Nanobody variants against a HicB family antitoxin

The target was a type II toxin-antitoxin system HicB family antitoxin from Planctomycetia, possibly a single domain of it: MTDLPTTSKKDQPAFGCVVYVSRTESGRAQGRVANLDGVETEGASERDVLSTIVREVRARIAEHMEREEEVPWLDPPAEKGPGEVKRFLPLHL

The starting binder was this nanobody (VHH): QLQLVESGGGLVQAGGSMRLSCAASRNVEFFYAGWHRQAPGKQRELVALILGDSTDYADSVKGRFTISRDNTKNTVYLQMNSLKVEDTAVYYCAALNIGSGKTYWGQGTQVTVSS

Modelled complex:
């Protein structure tokens, strides 16, 4: 998102990702980013999984920006699989 | 490529209601979808946004306008209630990709609120 006519630029998201969250056979949480390849993790809870993904996506974006490369966002995104629930994550810098 | 086509505009009396529709050529689930408006001689302003279950509204329309969507029809709606003369404008549908930030616009639909 480039710009919203809102009150504070400090609170505006710089970008967003979509995470598919599910459970493993053992009952652990797992997640994968739908609109950016290669970001996925597993954890004890959905909260842990999402926290890790936020950190990883921010790092990935920072790396591309440092290299003056565009972030390779997927459009269309990866398809949702059986048992997955979609989460939208606005990301702040 | 994403095409957006607005419909539902027209003339309505103050205090009345109207629903705008925005048909998208494909699924817009991964876009900030929304409505902007531009009155004569004024800058285009954001009216409402939707992403997933989250919505946001301009202060001037809160409580009167409701944005919604039907993903099975790739359509975004704006329900406008308790319309005022100052709501008169061309209303534009927009979709902004949440990752890349690329924005697509419709051609607009006129809403005229008469007293």
């Amino acid at each position: 998102m480039t710009d919203l006519p809102t009150t504070s630029k400090k609170d505006q998201p710089a970008f967003g990702c979509v995470v598919y969250v599910s459970r493993t056979e053992s009952g652990r949480a797992q997640g994968r980013v739908a609109n950016l390849d290669g970001v996925e993790t597993e954890g004890a809870s959905e909260r842990d999984v999402l926290s890790t993904i936020v950190r990883e996506v921010r790092a990935r974006i920072a790396e591309h920006m440092e290299r003056e490369e565009e972030v390779p966002w997927l459009d269309p995104p990866a398809e949702k699989g059986p048992g997955e629930v979609k989460r939208f994550l606005p990301l702040h810098l | 490529q994403l095409q957006l086509v607005e419909s539902g505009g027209g003339l309505v009396q103050a205090g009345g209601s109207m629903r705008l529709s925005c048909a998208a050529s494909r699924n817009v689930e991964f876009f900030y979808a929304g409505w902007h408006r531009q009155a004569p001689g004024k800058q285009r302003e954001l009216v409402a946004l939707i992403l997933g279950d989250s919505t946001d509204y301009a202060d001037s329309v809160k409580g009167r306008f409701t944005i919604s969507r039907d993903n099975t029809k790739n359509t975004v709606y704006l329900q406008m209630n308790s319309l005022k003369v100052e709501d008169t404008a061309v209303y534009y549908c927009a979709a902004l990709n949440i990752g890349s930030g690329k924005t697509y616009w419709g051609q607009g639909t006129q809403v005229t609120v008469s007293s």

The site comprised target strands around G16 and F88, flanked by loops carrying L4, P5, W73 and D75. From the binder's CDR1, R26 and E29 formed salt bridges with target D75 and K86, respectively, and F30 lay against a patch around target V18. CDR2 reached target L4 and F88, framework L46 met target P5, and CDR3 hydrogen-bonded to target G16 and W73. Numbering is sequential along each chain, with no antibody scheme applied.

Nothing here was measured: the structures were modelled, and every effect on binding came from a computed interface score. Each candidate was made from and compared with the incumbent, the best design up to that point.

The first candidate combined R26→Y and F30→L in CDR1, and predicted binding was greatly reduced. The arginine had paired with target D75, while the phenylalanine had touched target V18, A34, P77 and K86. The candidate could not be placed reliably on the target. Losing either the charge or the ring may have hurt, but this pairing could not separate them.

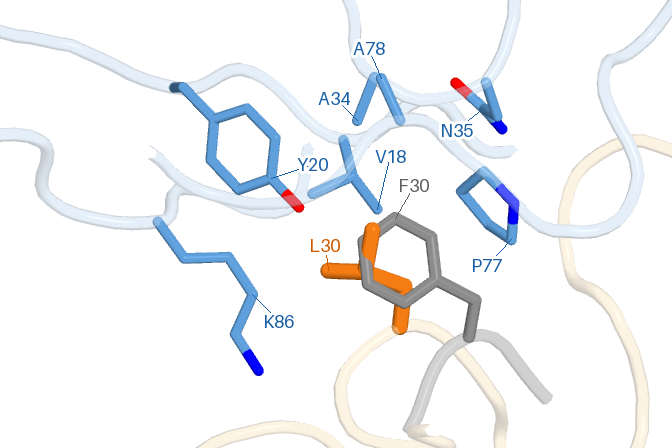
F30→L, with the old side chain gray, the new one orange, and target residues including V18, A34, P77 and K86 in blue. These views use one predicted model apiece and draw its polar contacts as dashes; the discussion ignores those that don't recur across predictions.

L49→K in CDR2 with I98→A in CDR3 was inferior by the score. L49 had rested on target L4, and I98 had lain against target G16 while sharing a backbone hydrogen bond with it. No dependable model of the new contacts emerged. Both mutations gave up a branched hydrophobic side chain, so poorer packing was plausible at either site.

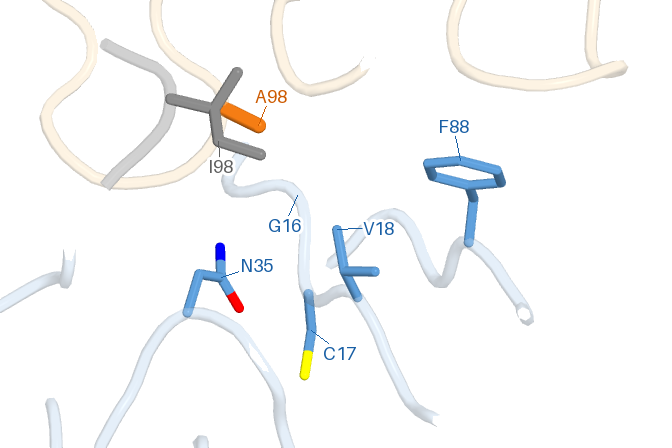
I98→A beside target G16, C17, V18 and F88.

With I98→P alone, the modelled interaction became much weaker. Proline lacks an amide hydrogen and restricts the backbone, so it probably disrupted the main-chain pairing with target G16, although the candidate's placement was too uncertain to show this.

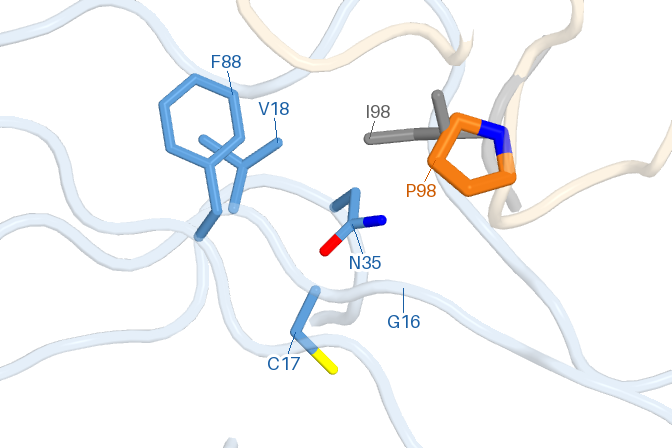
I98→P beside target G16, C17, V18 and F88.

G52→D in CDR2 improved predicted binding. Glycine had only grazed target F88, whereas aspartate settled against that ring, and binder F30 gained contact with it too. A short side chain seemed to fill unused space, and its negative charge may have suited nearby target K86. This candidate became the incumbent.

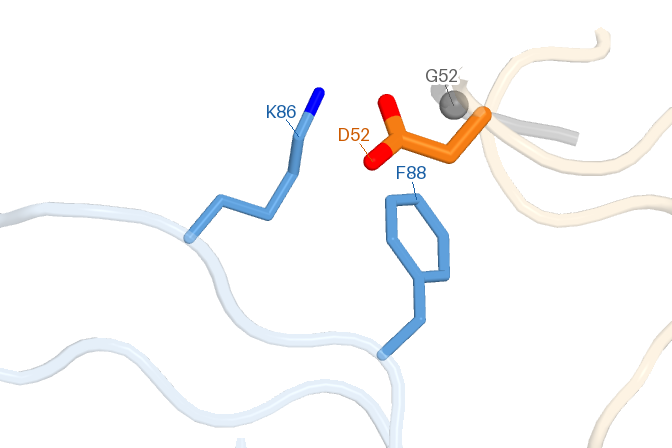
G52→D with target K86 and F88.

R26→Y, now on its own, was far inferior by the score. Tyrosine could not replace arginine's positive charge opposite target D75, and no trustworthy binding geometry was found. The result suggested that this salt bridge helped anchor CDR1.

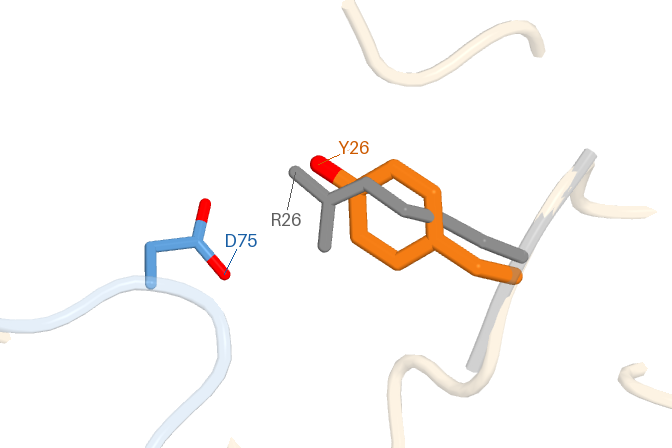
R26→Y near target D75, overlaid on the earlier design's pose.

F30→V sharply reduced predicted binding. In the incumbent, this CDR1 ring spanned target V18, P77, K86 and F88. Valine's contacts could not be established, but it was probably too short to cover that patch, despite being hydrophobic.

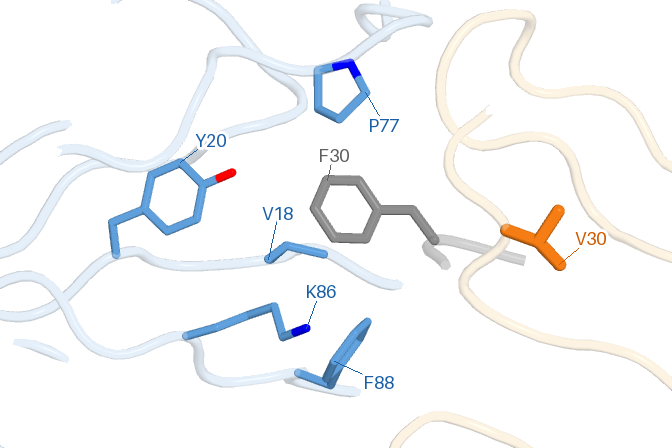
F30→V overlaid on the earlier design's pose, among target V18, Y20, P77, K86 and F88.

Pairing D56→S in CDR2 with S100→L in CDR3 weakened the modelled interaction. D56 had hydrogen-bonded to target T7, and its replacement found no lasting partner. S100 had only brushed target W73, while leucine reached target A14 and F15. The binder shifted, and its E29 stopped packing against target K86. The new contacts apparently did not cover these losses, though neither mutation could be blamed individually.

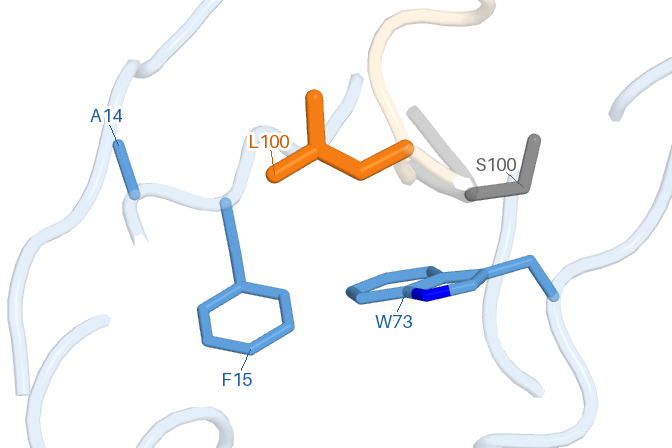
S100→L with target A14, F15 and W73.

S100→M by itself reduced predicted binding. Methionine leaned on target F15 in place of serine's light touch on target W73, and binder E29 again lost its packing against target K86. Extra bulk here seemed to buy a local contact at the expense of fit elsewhere.

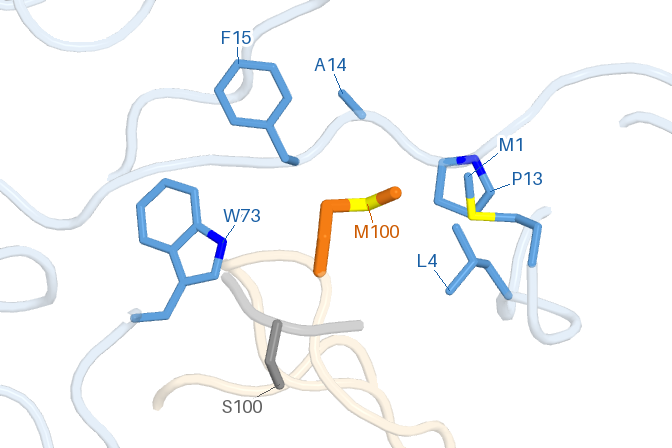
S100→M with target residues including P13, A14, F15 and W73.

I98→F made the modelled interaction stronger. Isoleucine had contacted target G16 and F88. Phenylalanine kept both, along with the backbone hydrogen bond, and extended to target C17, V18, L89 and P90. As the binder repositioned, its N97 gained a hydrogen bond to target D75, and its G99 traded a hydrogen bond to target W73 for one to the backbone of target G16. Binder E29 lost its packing against target K86, but broader coverage of the two strands probably outweighed that. The mutation joined G52→D in the incumbent.

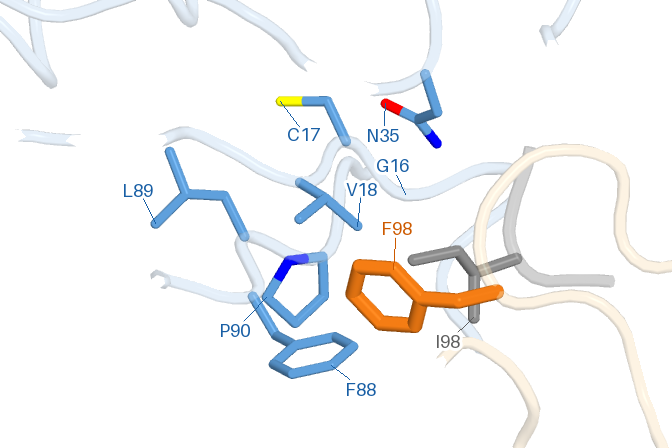
I98→F among target G16, C17, V18, F88, L89 and P90.

The candidate carrying L51→A in CDR2 and G99→Y in CDR3 was far inferior by the score. L51 had sat against target F88, and G99 had been backbone-paired with target G16. The new arrangement was unresolved. Trimming the leucine could have cost packing, and tyrosine could have crowded the closely paired backbones, but their effects were not isolated.

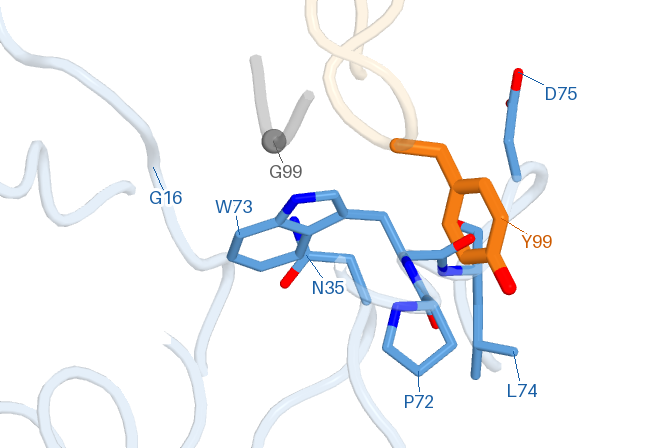
G99→Y overlaid on the earlier design's pose, near target G16, N35, W73 and D75.

Predicted binding fell steeply with S100→I. In this incumbent, serine fitted against target W73. Isoleucine met target D75 instead, the binder moved, and its G99 lost the backbone bond to target G16. As with leucine and methionine, a larger side chain appeared to disturb the surrounding fit.

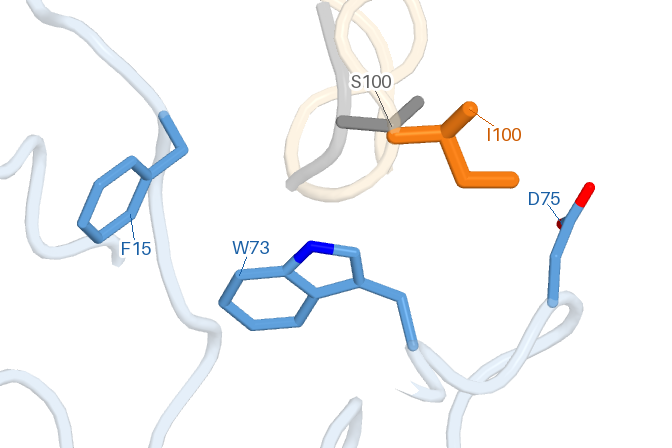
S100→I with target F15, W73 and D75.

Y57→N in CDR2 left predicted binding essentially unchanged. Neither residue made a persistent contact with the target, consistent with a position that contributed little to the interface. The incumbent kept its tyrosine.

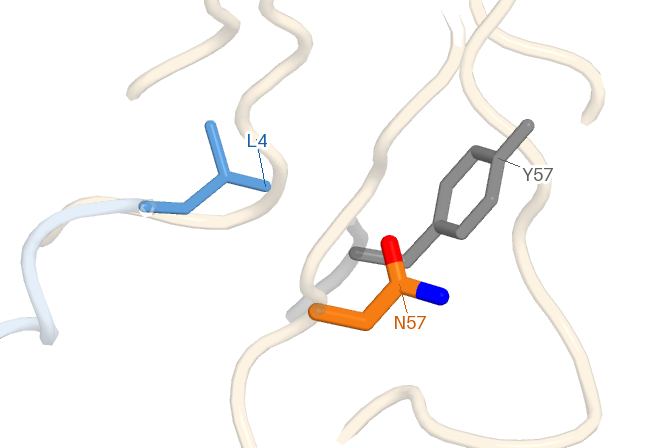
Y57→N with target L4.

D52→E in CDR2 plus S100→K in CDR3 gave a much weaker modelled interaction. By this stage D52 formed a salt bridge with target K86 as well as touching target F88, and S100 rested on target W73. The candidate had no well-defined placement. Glutamate preserved the charge but may have been too long, while lysine again enlarged position 100, so the loss could not be assigned to either.

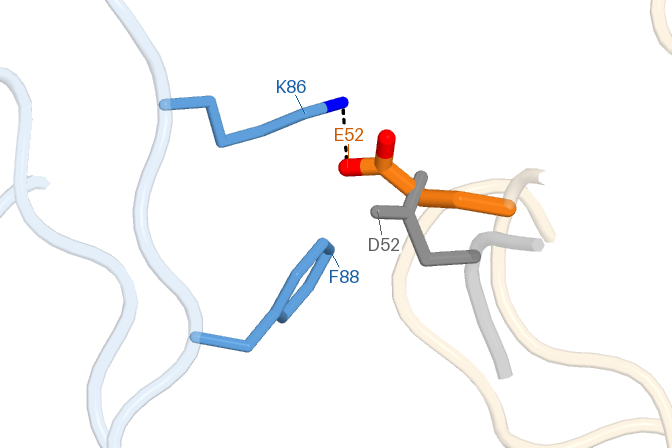
D52→E with target K86 and F88.

D56→F in CDR2 together with L96→K in CDR3 was superior by the score. Neither original residue held a stable target contact in the incumbent. The new phenylalanine lay against target L4, which binder L51 now reached as well, while the lysine only skimmed target P13. A hydrophobic cluster around target L4 was a plausible explanation, but neither mutation was tested alone. Both were carried forward.

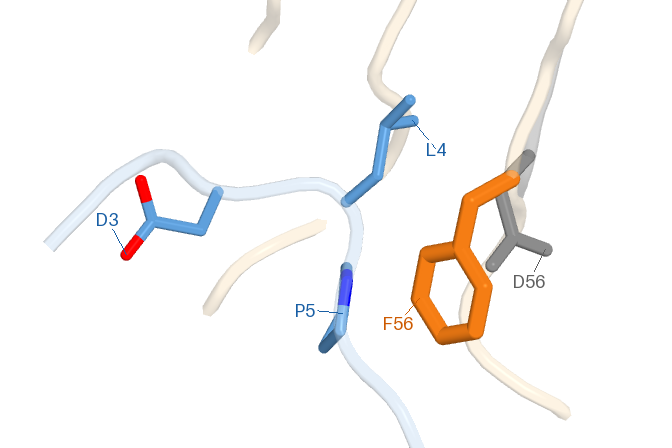
D56→F beside target D3, L4 and P5.

F98→A greatly reduced predicted binding. Alanine retained the backbone bond to target G16 and contact with target G16 and F88, but no longer reached target C17, V18, L89 or P90. The binder shifted, its G99 switched its hydrogen bond from target G16 back to W73, and its L51 left target L4. Since position 98's own backbone bond survived, the ring's coverage seemed important in itself.

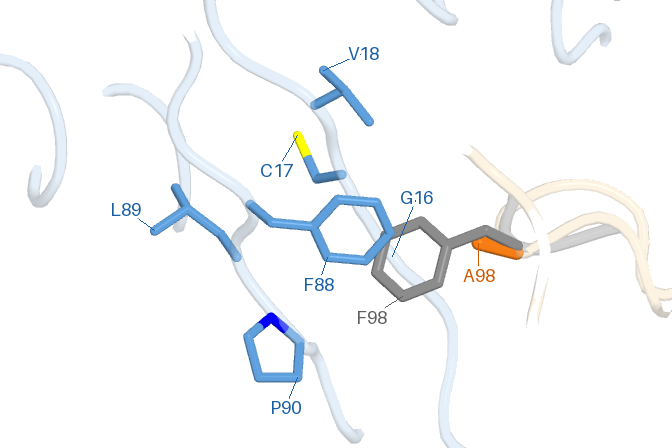
F98→A among target G16, C17, V18, F88, L89 and P90.

After F30→I, the modelled interaction was far weaker. Isoleucine still touched target V18 and P77 but missed target K86 and F88, and binder L51 lost contact with target L4. Together with the valine result, this suggested that the CDR1 position needed the reach and flat face of a ring.

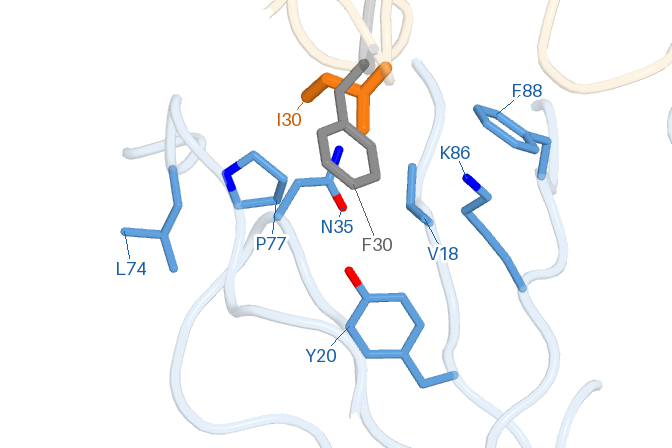
F30→I among target V18, Y20, P77, K86 and F88.

The best design overall carried G52→D, D56→F, L96→K and I98→F. It was far superior to the start by the score, and its interface was predicted with confidence: QLQLVESGGGLVQAGGSMRLSCAASRNVEFFYAGWHRQAPGKQRELVALILDDSTFYADSVKGRFTISRDNTKNTVYLQMNSLKVEDTAVYYCAAKNFGSGKTYWGQGTQVTVSS

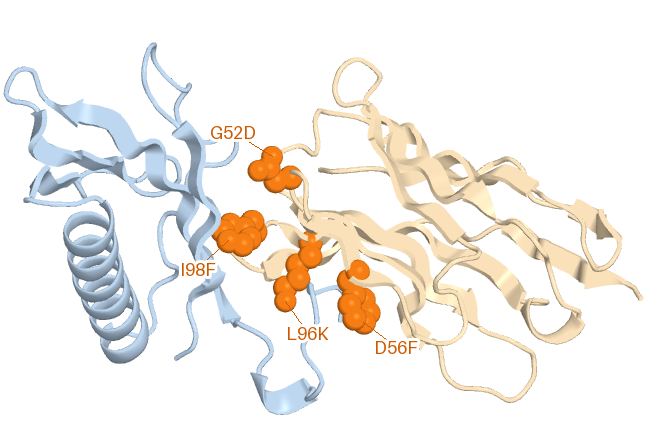
The whole final complex, with the target pale blue, the binder pale orange, and side chains that differ from the start as orange spheres.

The predictions favored a binder with phenylalanine at both 30 and 98, each reaching target V18 and F88, and with the backbones of F98 and G99 hydrogen-bonded to target G16. Around that core they favored complementary polar groups: binder R26 and N97 facing target D75, and binder E29 and D52 facing target K86. In the best design, binder Y32, L51, S54 and F56 gathered around target L4, with binder L49 on target P5, although the support for F56 came only jointly with K96.

The changes to avoid, by the score, were smaller aliphatic side chains at binder positions 30 and 98, proline at 98, tyrosine in place of the charged R26, and bulky replacements for S100, even ones that made new contacts. The predictions also favored keeping binder L49, L51 and G99, on the less certain evidence of paired mutations.